Client: The target is a DUF2750 domain-containing protein from Flavobacteriaceae, with this sequence: MHEKKYQNIIELNNAERYDYLIRKVADFETIYLIYEKFWQMSTSDINGIECILVFPEKNFAQEHIKLEKSKSVKKKDLYKFINWLEKDKSNKLNLAVFPNQNNEARIVNSSELKNDLLNECEQYE

The starting nanobody is: QVQLVETGGGLVQPGGSLRLSCTASGYSIDNDYMNWVRQAPGKGLEWLSGIDGEFGFSYYVDSVKGRFTISRDNAKNTLYLQMNSLQPDDTAVYFCARAKGIGDNPEYFDYWGQGTQVTVSS

This is the structural model for those sequences.
């Protein structure tokens, strides 16, 4: 079951995977992040840009790091994540949203991702 | 009482490395924004790096990016600064400090350690 879902979703293009993440995390109010150690967030190079990777569901994140034994997936509360993005006043964060197996993703800054998440959350109220 | 205590300073030759530690007591660092700041002789405070408590993301001033690495060990309630490729103009007193949010302005930091001296000289 989830293997077929995985393939159908991971083969979406960057914009479609972006939209999938926004809808999914707004609906379930959780987001998944990659950590190097239990308390230190990981970054990855996407197209020459140092990015934080974000995932809509645990299985997509776990598959992405399956060969990286020092890394782990953590579930975070969406509204805490949105508040965290808002605190990035200089927009220093680069976020790669739902990268595929080829490390392709739409890259956005904190303000853009925060606004899209907040707009989607208002639709589920 | 809340205390921050820095250790690991000292004398090092140009090109050398040091690892500074900042151990907190009286509170847990895993929920706060922890920072390293330095003050060179006769100069003002210079923010270097921070790590946020909620998500653990690391921030750096451009001049130390790639040479310095901030990290923490929540089990030991300790913040670290690994400093590589040190040069004479890195000579300063190094402080750890707590803030309630993300920021690089020391005026917003509410708890400070006593500082540890780092001297880079041949």
């Amino acid at each position: 079951m989830h293997e077929k879902k995985y393939q159908n979703i991971i083969e979406l293009n960057n914009a479609e995977r972006y939209d999938y993440l926004i809808r999914k995390v707004a609906d379930f109010e959780t987001i998944y992040l990659i950590y190097e150690k239990f308390w230190q967030m990981s970054t990855s190079d996407i197209n020459g840009i140092e990015c934080i990777l974000v995932f809509p569901e645990k299985n997509f994140a776990q598959e992405h790091i399956k060969l990286e034994k020092s890394k782990s997936v953590k579930k975070k509360d969406l509204y805490k994540f949105i508040n965290w993005l808002e605190k990035d006043k200089s927009n220093k964060l680069n976020l790669a949203v739902f990268p595929n197996q080829n490390n392709e993703a739409r890259i956005v800054n904190s303000s853009e991702l925060k606004n899209d998440l907040l707009n989607e959350c208002e639709q589920y109220e | 009482q809340v205390q921050l205590v820095e250790t690991g300073g000292g004398l090092v030759q140009p090109g050398g490395s040091l690892r500074l530690s900042c151990t907190a007591s009286g509170y847990s660092i895993d929920n706060d924004y922890m920072n390293w700041v330095r003050q060179a002789p006769g100069k003002g405070l210079e923010w270097l790096s921070g790590i946020d408590g909620e998500f653990g993301f690391s921030y750096y001033v451009d001049s130390v990016k790639g040479r310095f690495t901030i990290s923490r060990d929540n089990a030991k309630n300790t913040l670290y600064l690994q400093m590589n490729s040190l040069q004479p103009d890195d000579t300063a007193v190094y402080f750890c400090a707590r803030a309630k949010g993300i920021g690089d302005n020391p005026e917003y930091f509410d708890y400070w350690g006593q500082g540890t001296q780092v001297t880079v000289s041949s």

Consultant: All the structures and outcomes here are computed predictions, with no experimental test behind them.

Client: Numbering each chain sequentially, what does G103→T in the binder's CDR3 do?

Consultant: It is expected to make little difference. Neither glycine nor threonine keeps a lasting contact with the target here. The starting design remains the reference, the best design so far.

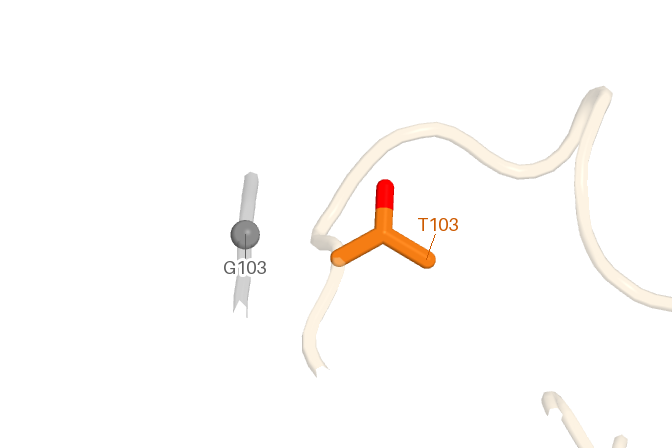
G103→T, with no target residue near enough to draw; close-ups show old side chains in gray, new ones in orange and target residues in blue. In every panel, a dashed line is a polar contact in that particular model; the discussion ignores those that don't recur across predictions.

Client: What about F55→W in CDR2?

Consultant: That should neither help nor hurt, so F55 stays. It nestles among the target's L33, M41, K76, K80, F81 and W84, with a backbone hydrogen bond to Y35. Tryptophan keeps all of this, suggesting that this pocket of nonpolar groups and lysine stems accepts either aromatic ring.

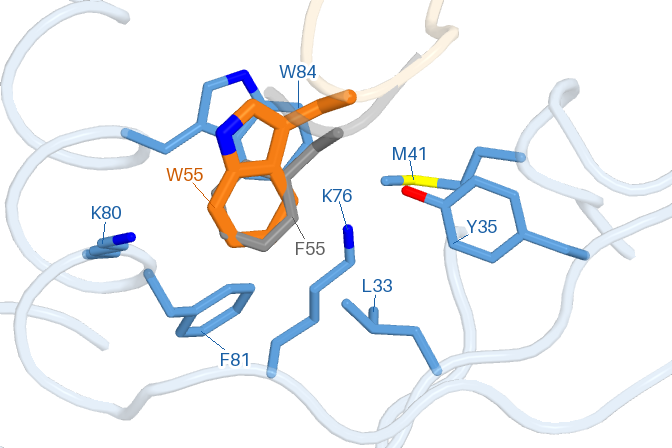
F55→W among target residues L33, M41, F81 and W84.

Client: And G56→F, next door?

Consultant: This change is expected to help, and the variant becomes the reference. Glycine offers only a backbone hydrogen bond to the backbone of the target's M41. Phenylalanine keeps it and lies against Y35, W39 and Q40, probably covering aromatic surface that glycine leaves bare. Elsewhere, the binder's E54 gains a salt bridge to K80 and its S58 a hydrogen bond to Q40, while its F57 loses contact with T43.

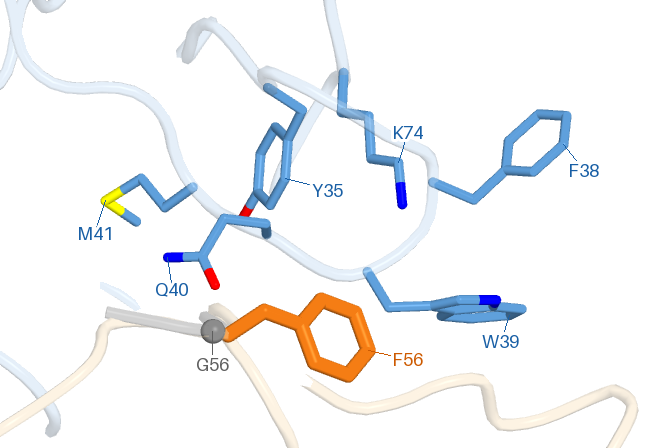
G56→F beside target residues Y35, W39, Q40 and M41.

Client: How does F56→N compare?

Consultant: It is expected to hurt badly. The variant cannot be placed reliably on the target, so there are no new contacts to read. A small polar amide is presumably a poor substitute for the ring against Y35 and W39.

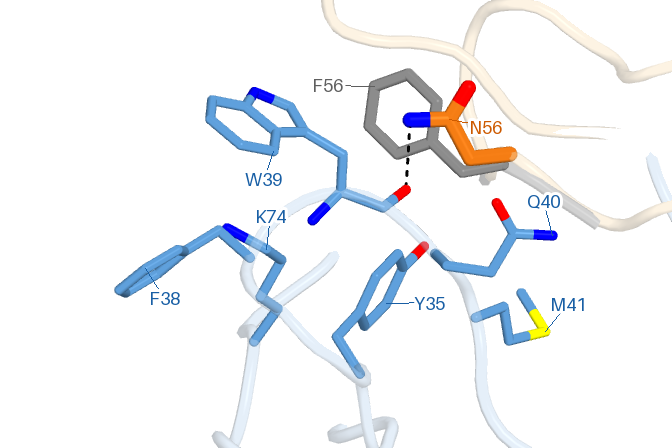
F56→N with target residues Y35, W39, Q40 and M41.

Client: And F56→D?

Consultant: This too is expected to hurt a great deal. The backbone bond to M41 survives, but the packing against Y35, W39 and Q40 goes, as does the bridge from the binder's E54 to K80. A short, charged side chain prefers water and seems ill suited to this aromatic patch.

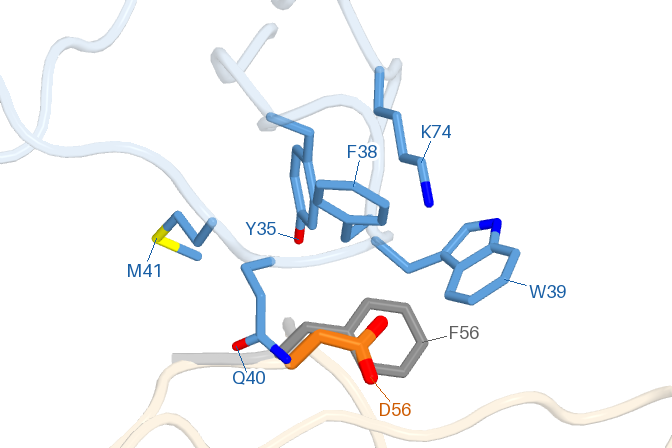
F56→D near target residues Y35, W39, Q40 and M41.

Client: What happens with Y59→I, further along CDR2?

Consultant: No real change is expected, and Y59 is kept. In the reference it only grazes the target's W84, so little is given up when isoleucine makes no stable contact. The E54 bridge to K80 disappears here too, which suggests that it counts for little.

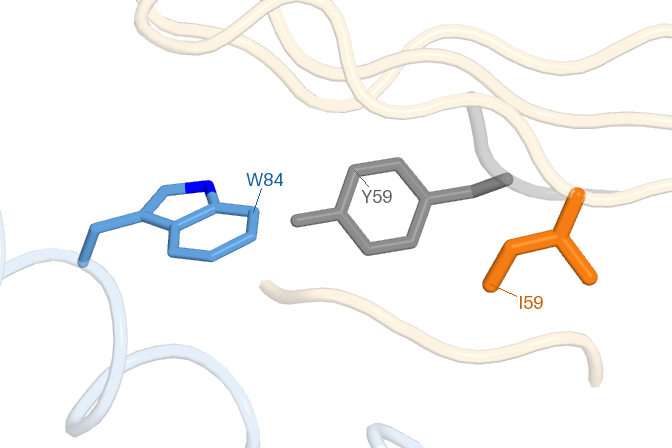
Y59→I near the target's W84.

Client: What about F55→M?

Consultant: Methionine is expected to hurt. It keeps the backbone bond to Y35 and most of the pocket contacts, but no longer reaches the target's L33, and the E54 bridge to K80 is lost. A slim, flexible chain probably fills this space less well than a broad ring.

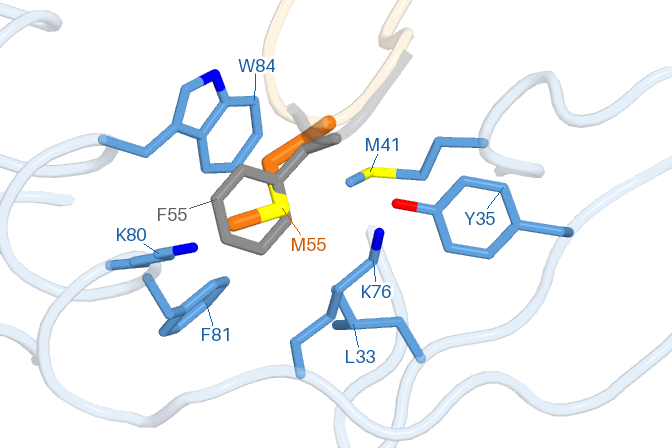
F55→M among target residues L33, M41, F81 and W84.

Client: And I51→M, at the start of CDR2?

Consultant: The expected effect is neutral, so the reference stands. Both side chains merely brush the target's W39 and Q40. The binder's F57 regains its contact with T43, without evident benefit.

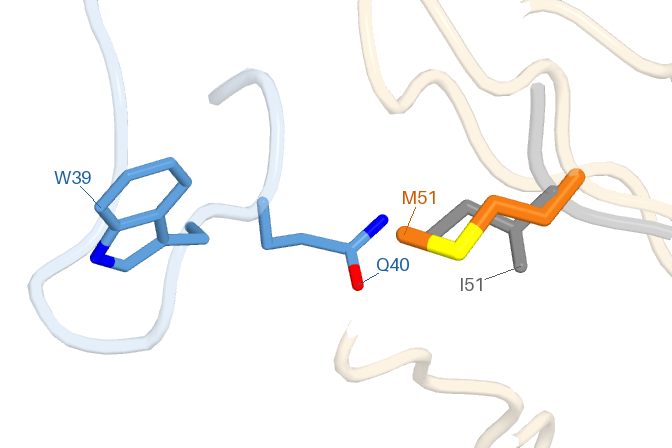
I51→M near target residues W39 and Q40.

Client: How does F55→Q fare?

Consultant: It is expected to hurt severely, and no dependable bound arrangement emerges. Glutamine is about as long as methionine but ends in a polar amide, which is likely costly to bury where phenylalanine meets L33, M41, F81 and W84.

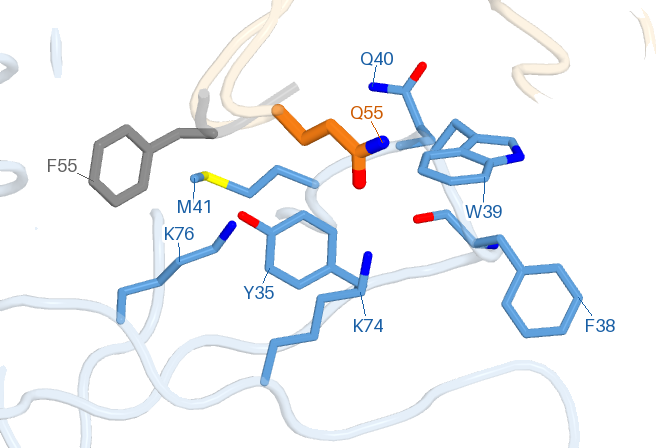
F55→Q laid onto the reference's pose, with target residues Y35, W39, M41 and K76.

Client: What does D52→M do in the same loop?

Consultant: This change is expected to hurt greatly, leaving the binder's placement uncertain. D52 hydrogen-bonds to the target's W84 in the starting design but hardly meets it in the reference, so the contacts don't explain such a loss. Aspartate may help hold the CDR2 turn in shape, as it often does in loops.

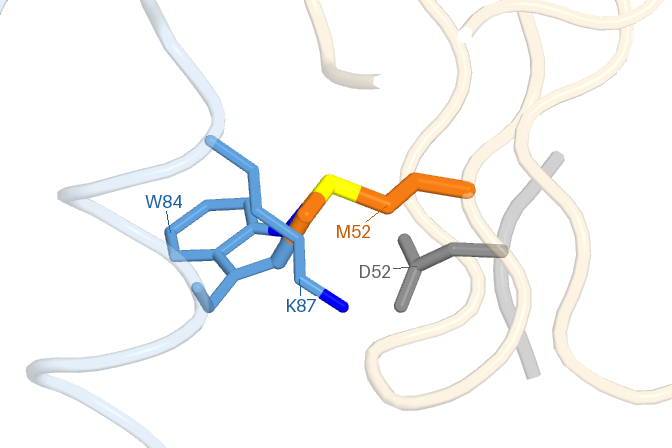
D52→M near target residues W84 and K87.

Client: And F56→L?

Consultant: Leucine is expected to do about as well, and F56 stays. It covers the same Y35, W39 and Q40 and keeps the backbone bond to M41, while the binder's E54 switches its salt bridge from K80 to K76. Nonpolar bulk seems sufficient here, even without a ring.

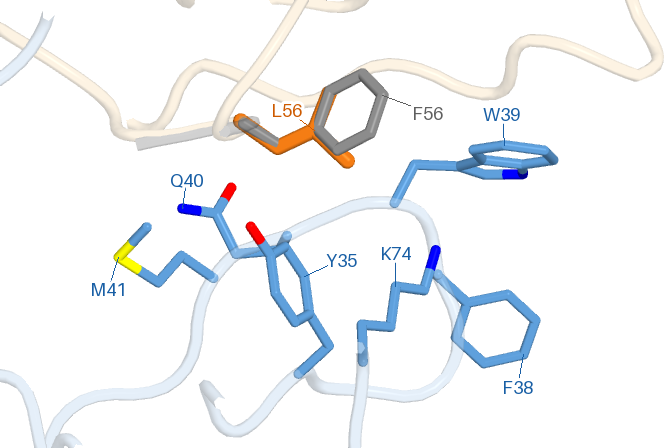
F56→L beside target residues Y35, W39, Q40 and M41.

Client: What about Y33→T in the binder's CDR1?

Consultant: It is expected to help, and T33 joins F56 in the new reference. Neither tyrosine nor threonine holds a contact with the target, so the effect looks indirect. The binder's E54 trades K80 for a salt bridge with K87, its F57 meets T43 again, and its D104 settles against K92. Removing the large ring may let the neighboring loops sit differently.

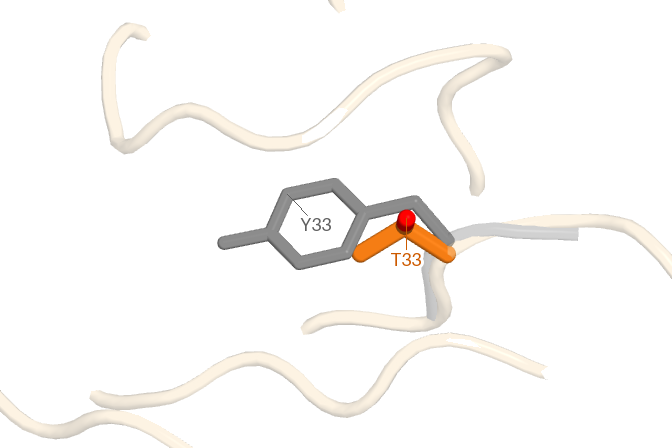
Y33→T, with the old binder laid onto the new pose and no target residue near enough to draw.

Client: With T33 in place, what does F56→L do?

Consultant: Again it should neither help nor hurt, so F56 is retained. In this reference, phenylalanine's only steady contact is the backbone bond to M41. Leucine keeps that and adds packing against W39, to no clear advantage.

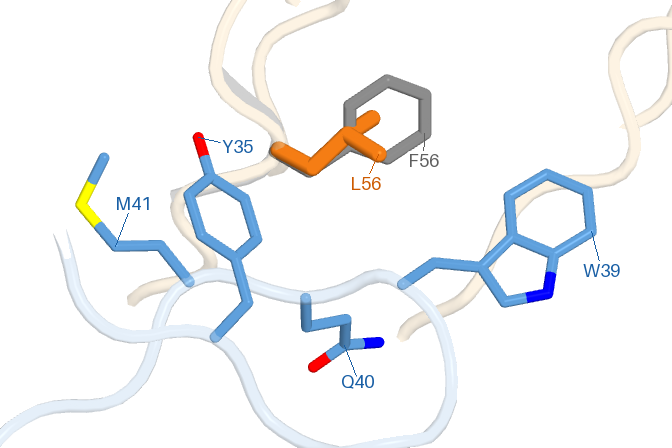
F56→L with target residues Y35, W39, Q40 and M41.

Client: And I51→L?

Consultant: This one is expected to help, and L51 is carried into the reference. Isoleucine rests against the target's Q40, whereas leucine only skims it. The gains lie elsewhere, with the binder's Y59 reaching K92 and its I102 reaching L93. Since methionine here is neutral on an earlier reference, leucine's particular shape may be adjusting how the loops sit.

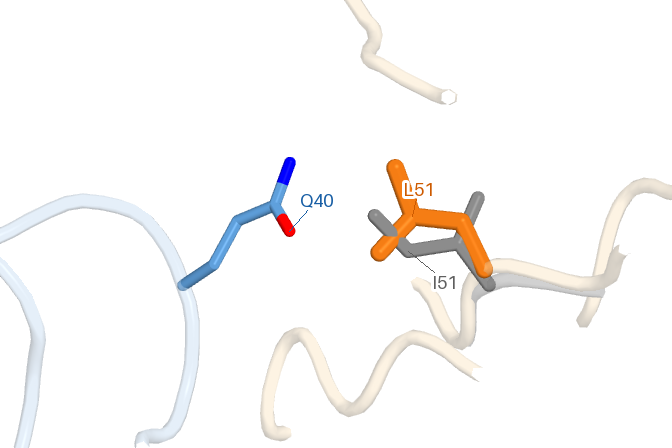
I51→L near the target's Q40.

Client: How does F56→D fare on this reference?

Consultant: It is expected to hurt, though less than before. Both residues show only the backbone bond to M41, so the contacts don't account for the difference. A charge partly shielded from water near Y35 and W39 could still be unfavorable.

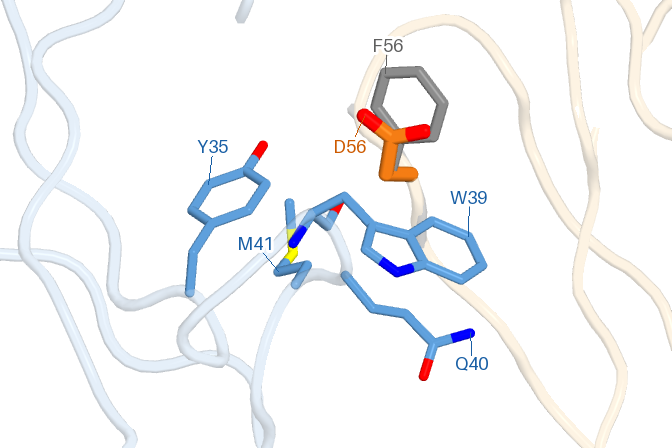
F56→D beside target residues Y35, W39, Q40 and M41.

Client: What about D104→N in CDR3?

Consultant: The change is expected to hurt. D104 lies against the target's K92 and forms a salt bridge with it, while asparagine makes only glancing contact. The two side chains are nearly the same size, which points to the negative charge as the useful feature.

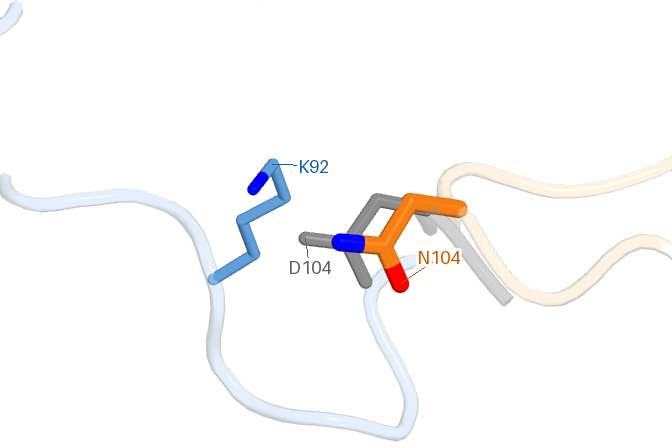
D104→N near the target's K92.

Client: And F57→G in CDR2?

Consultant: That is expected to hurt heavily, and the variant has no trustworthy position on the target. F57 spans the target's M41, T43, I52, W84 and L93. Glycine would leave this largely hydrophobic surface uncovered and may also loosen the loop.

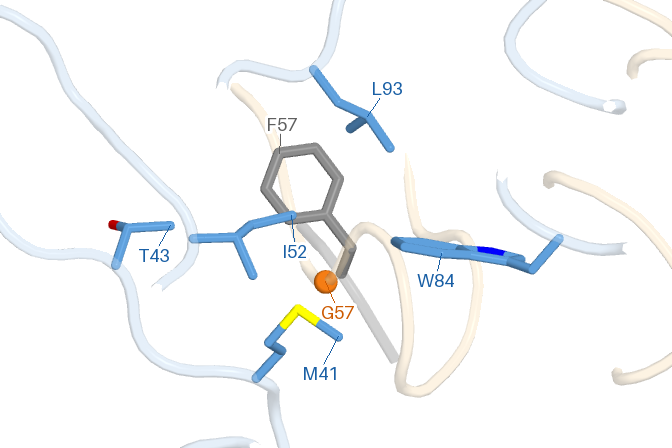
F57→G laid onto the reference's pose, with target residues M41, T43, I52, W84 and L93.

Client: Which design comes out best overall?

Consultant: The one combining Y33→T, I51→L and G56→F, which is predicted to be far better than the start: QVQLVETGGGLVQPGGSLRLSCTASGYSIDNDTMNWVRQAPGKGLEWLSGLDGEFFFSYYVDSVKGRFTISRDNAKNTLYLQMNSLQPDDTAVYFCARAKGIGDNPEYFDYWGQGTQVTVSS

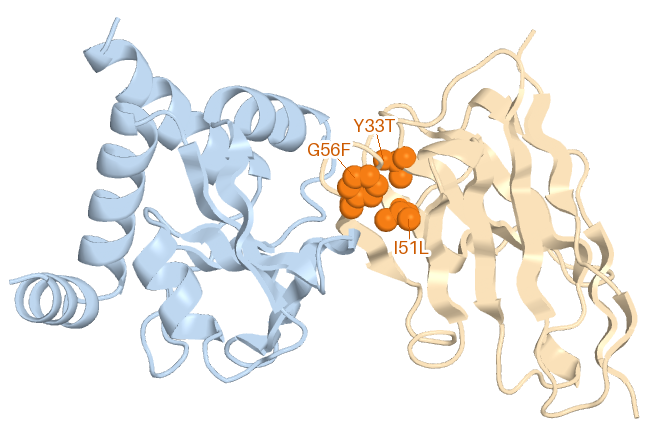
The whole complex, with the target pale blue, the binder pale orange and its T33, L51 and F56 side chains as orange spheres.

Client: So what does this target want from a binder?

Consultant: The predictions favor a hydrophobic CDR2 at the center of the interface. Binder position 55 does best with an aromatic ring, phenylalanine or tryptophan, among the target's L33, M41, F81 and W84. F57 covers the adjoining surface toward I52 and L93. Between them, position 56 pairs with the backbone of M41 and favors phenylalanine or leucine.

Around that core, they favor aspartate at binder position 104, opposite the target's K92, and at 52, beside W84. The binder's T33 and L51 seem to help indirectly. Its E54 and I102 also meet the target around K87, though no variant changes them.

The changes to avoid are methionine or glutamine at 55; glycine, asparagine or aspartate at 56; stripping the ring from 57; methionine at 52; and removing the charge at 104.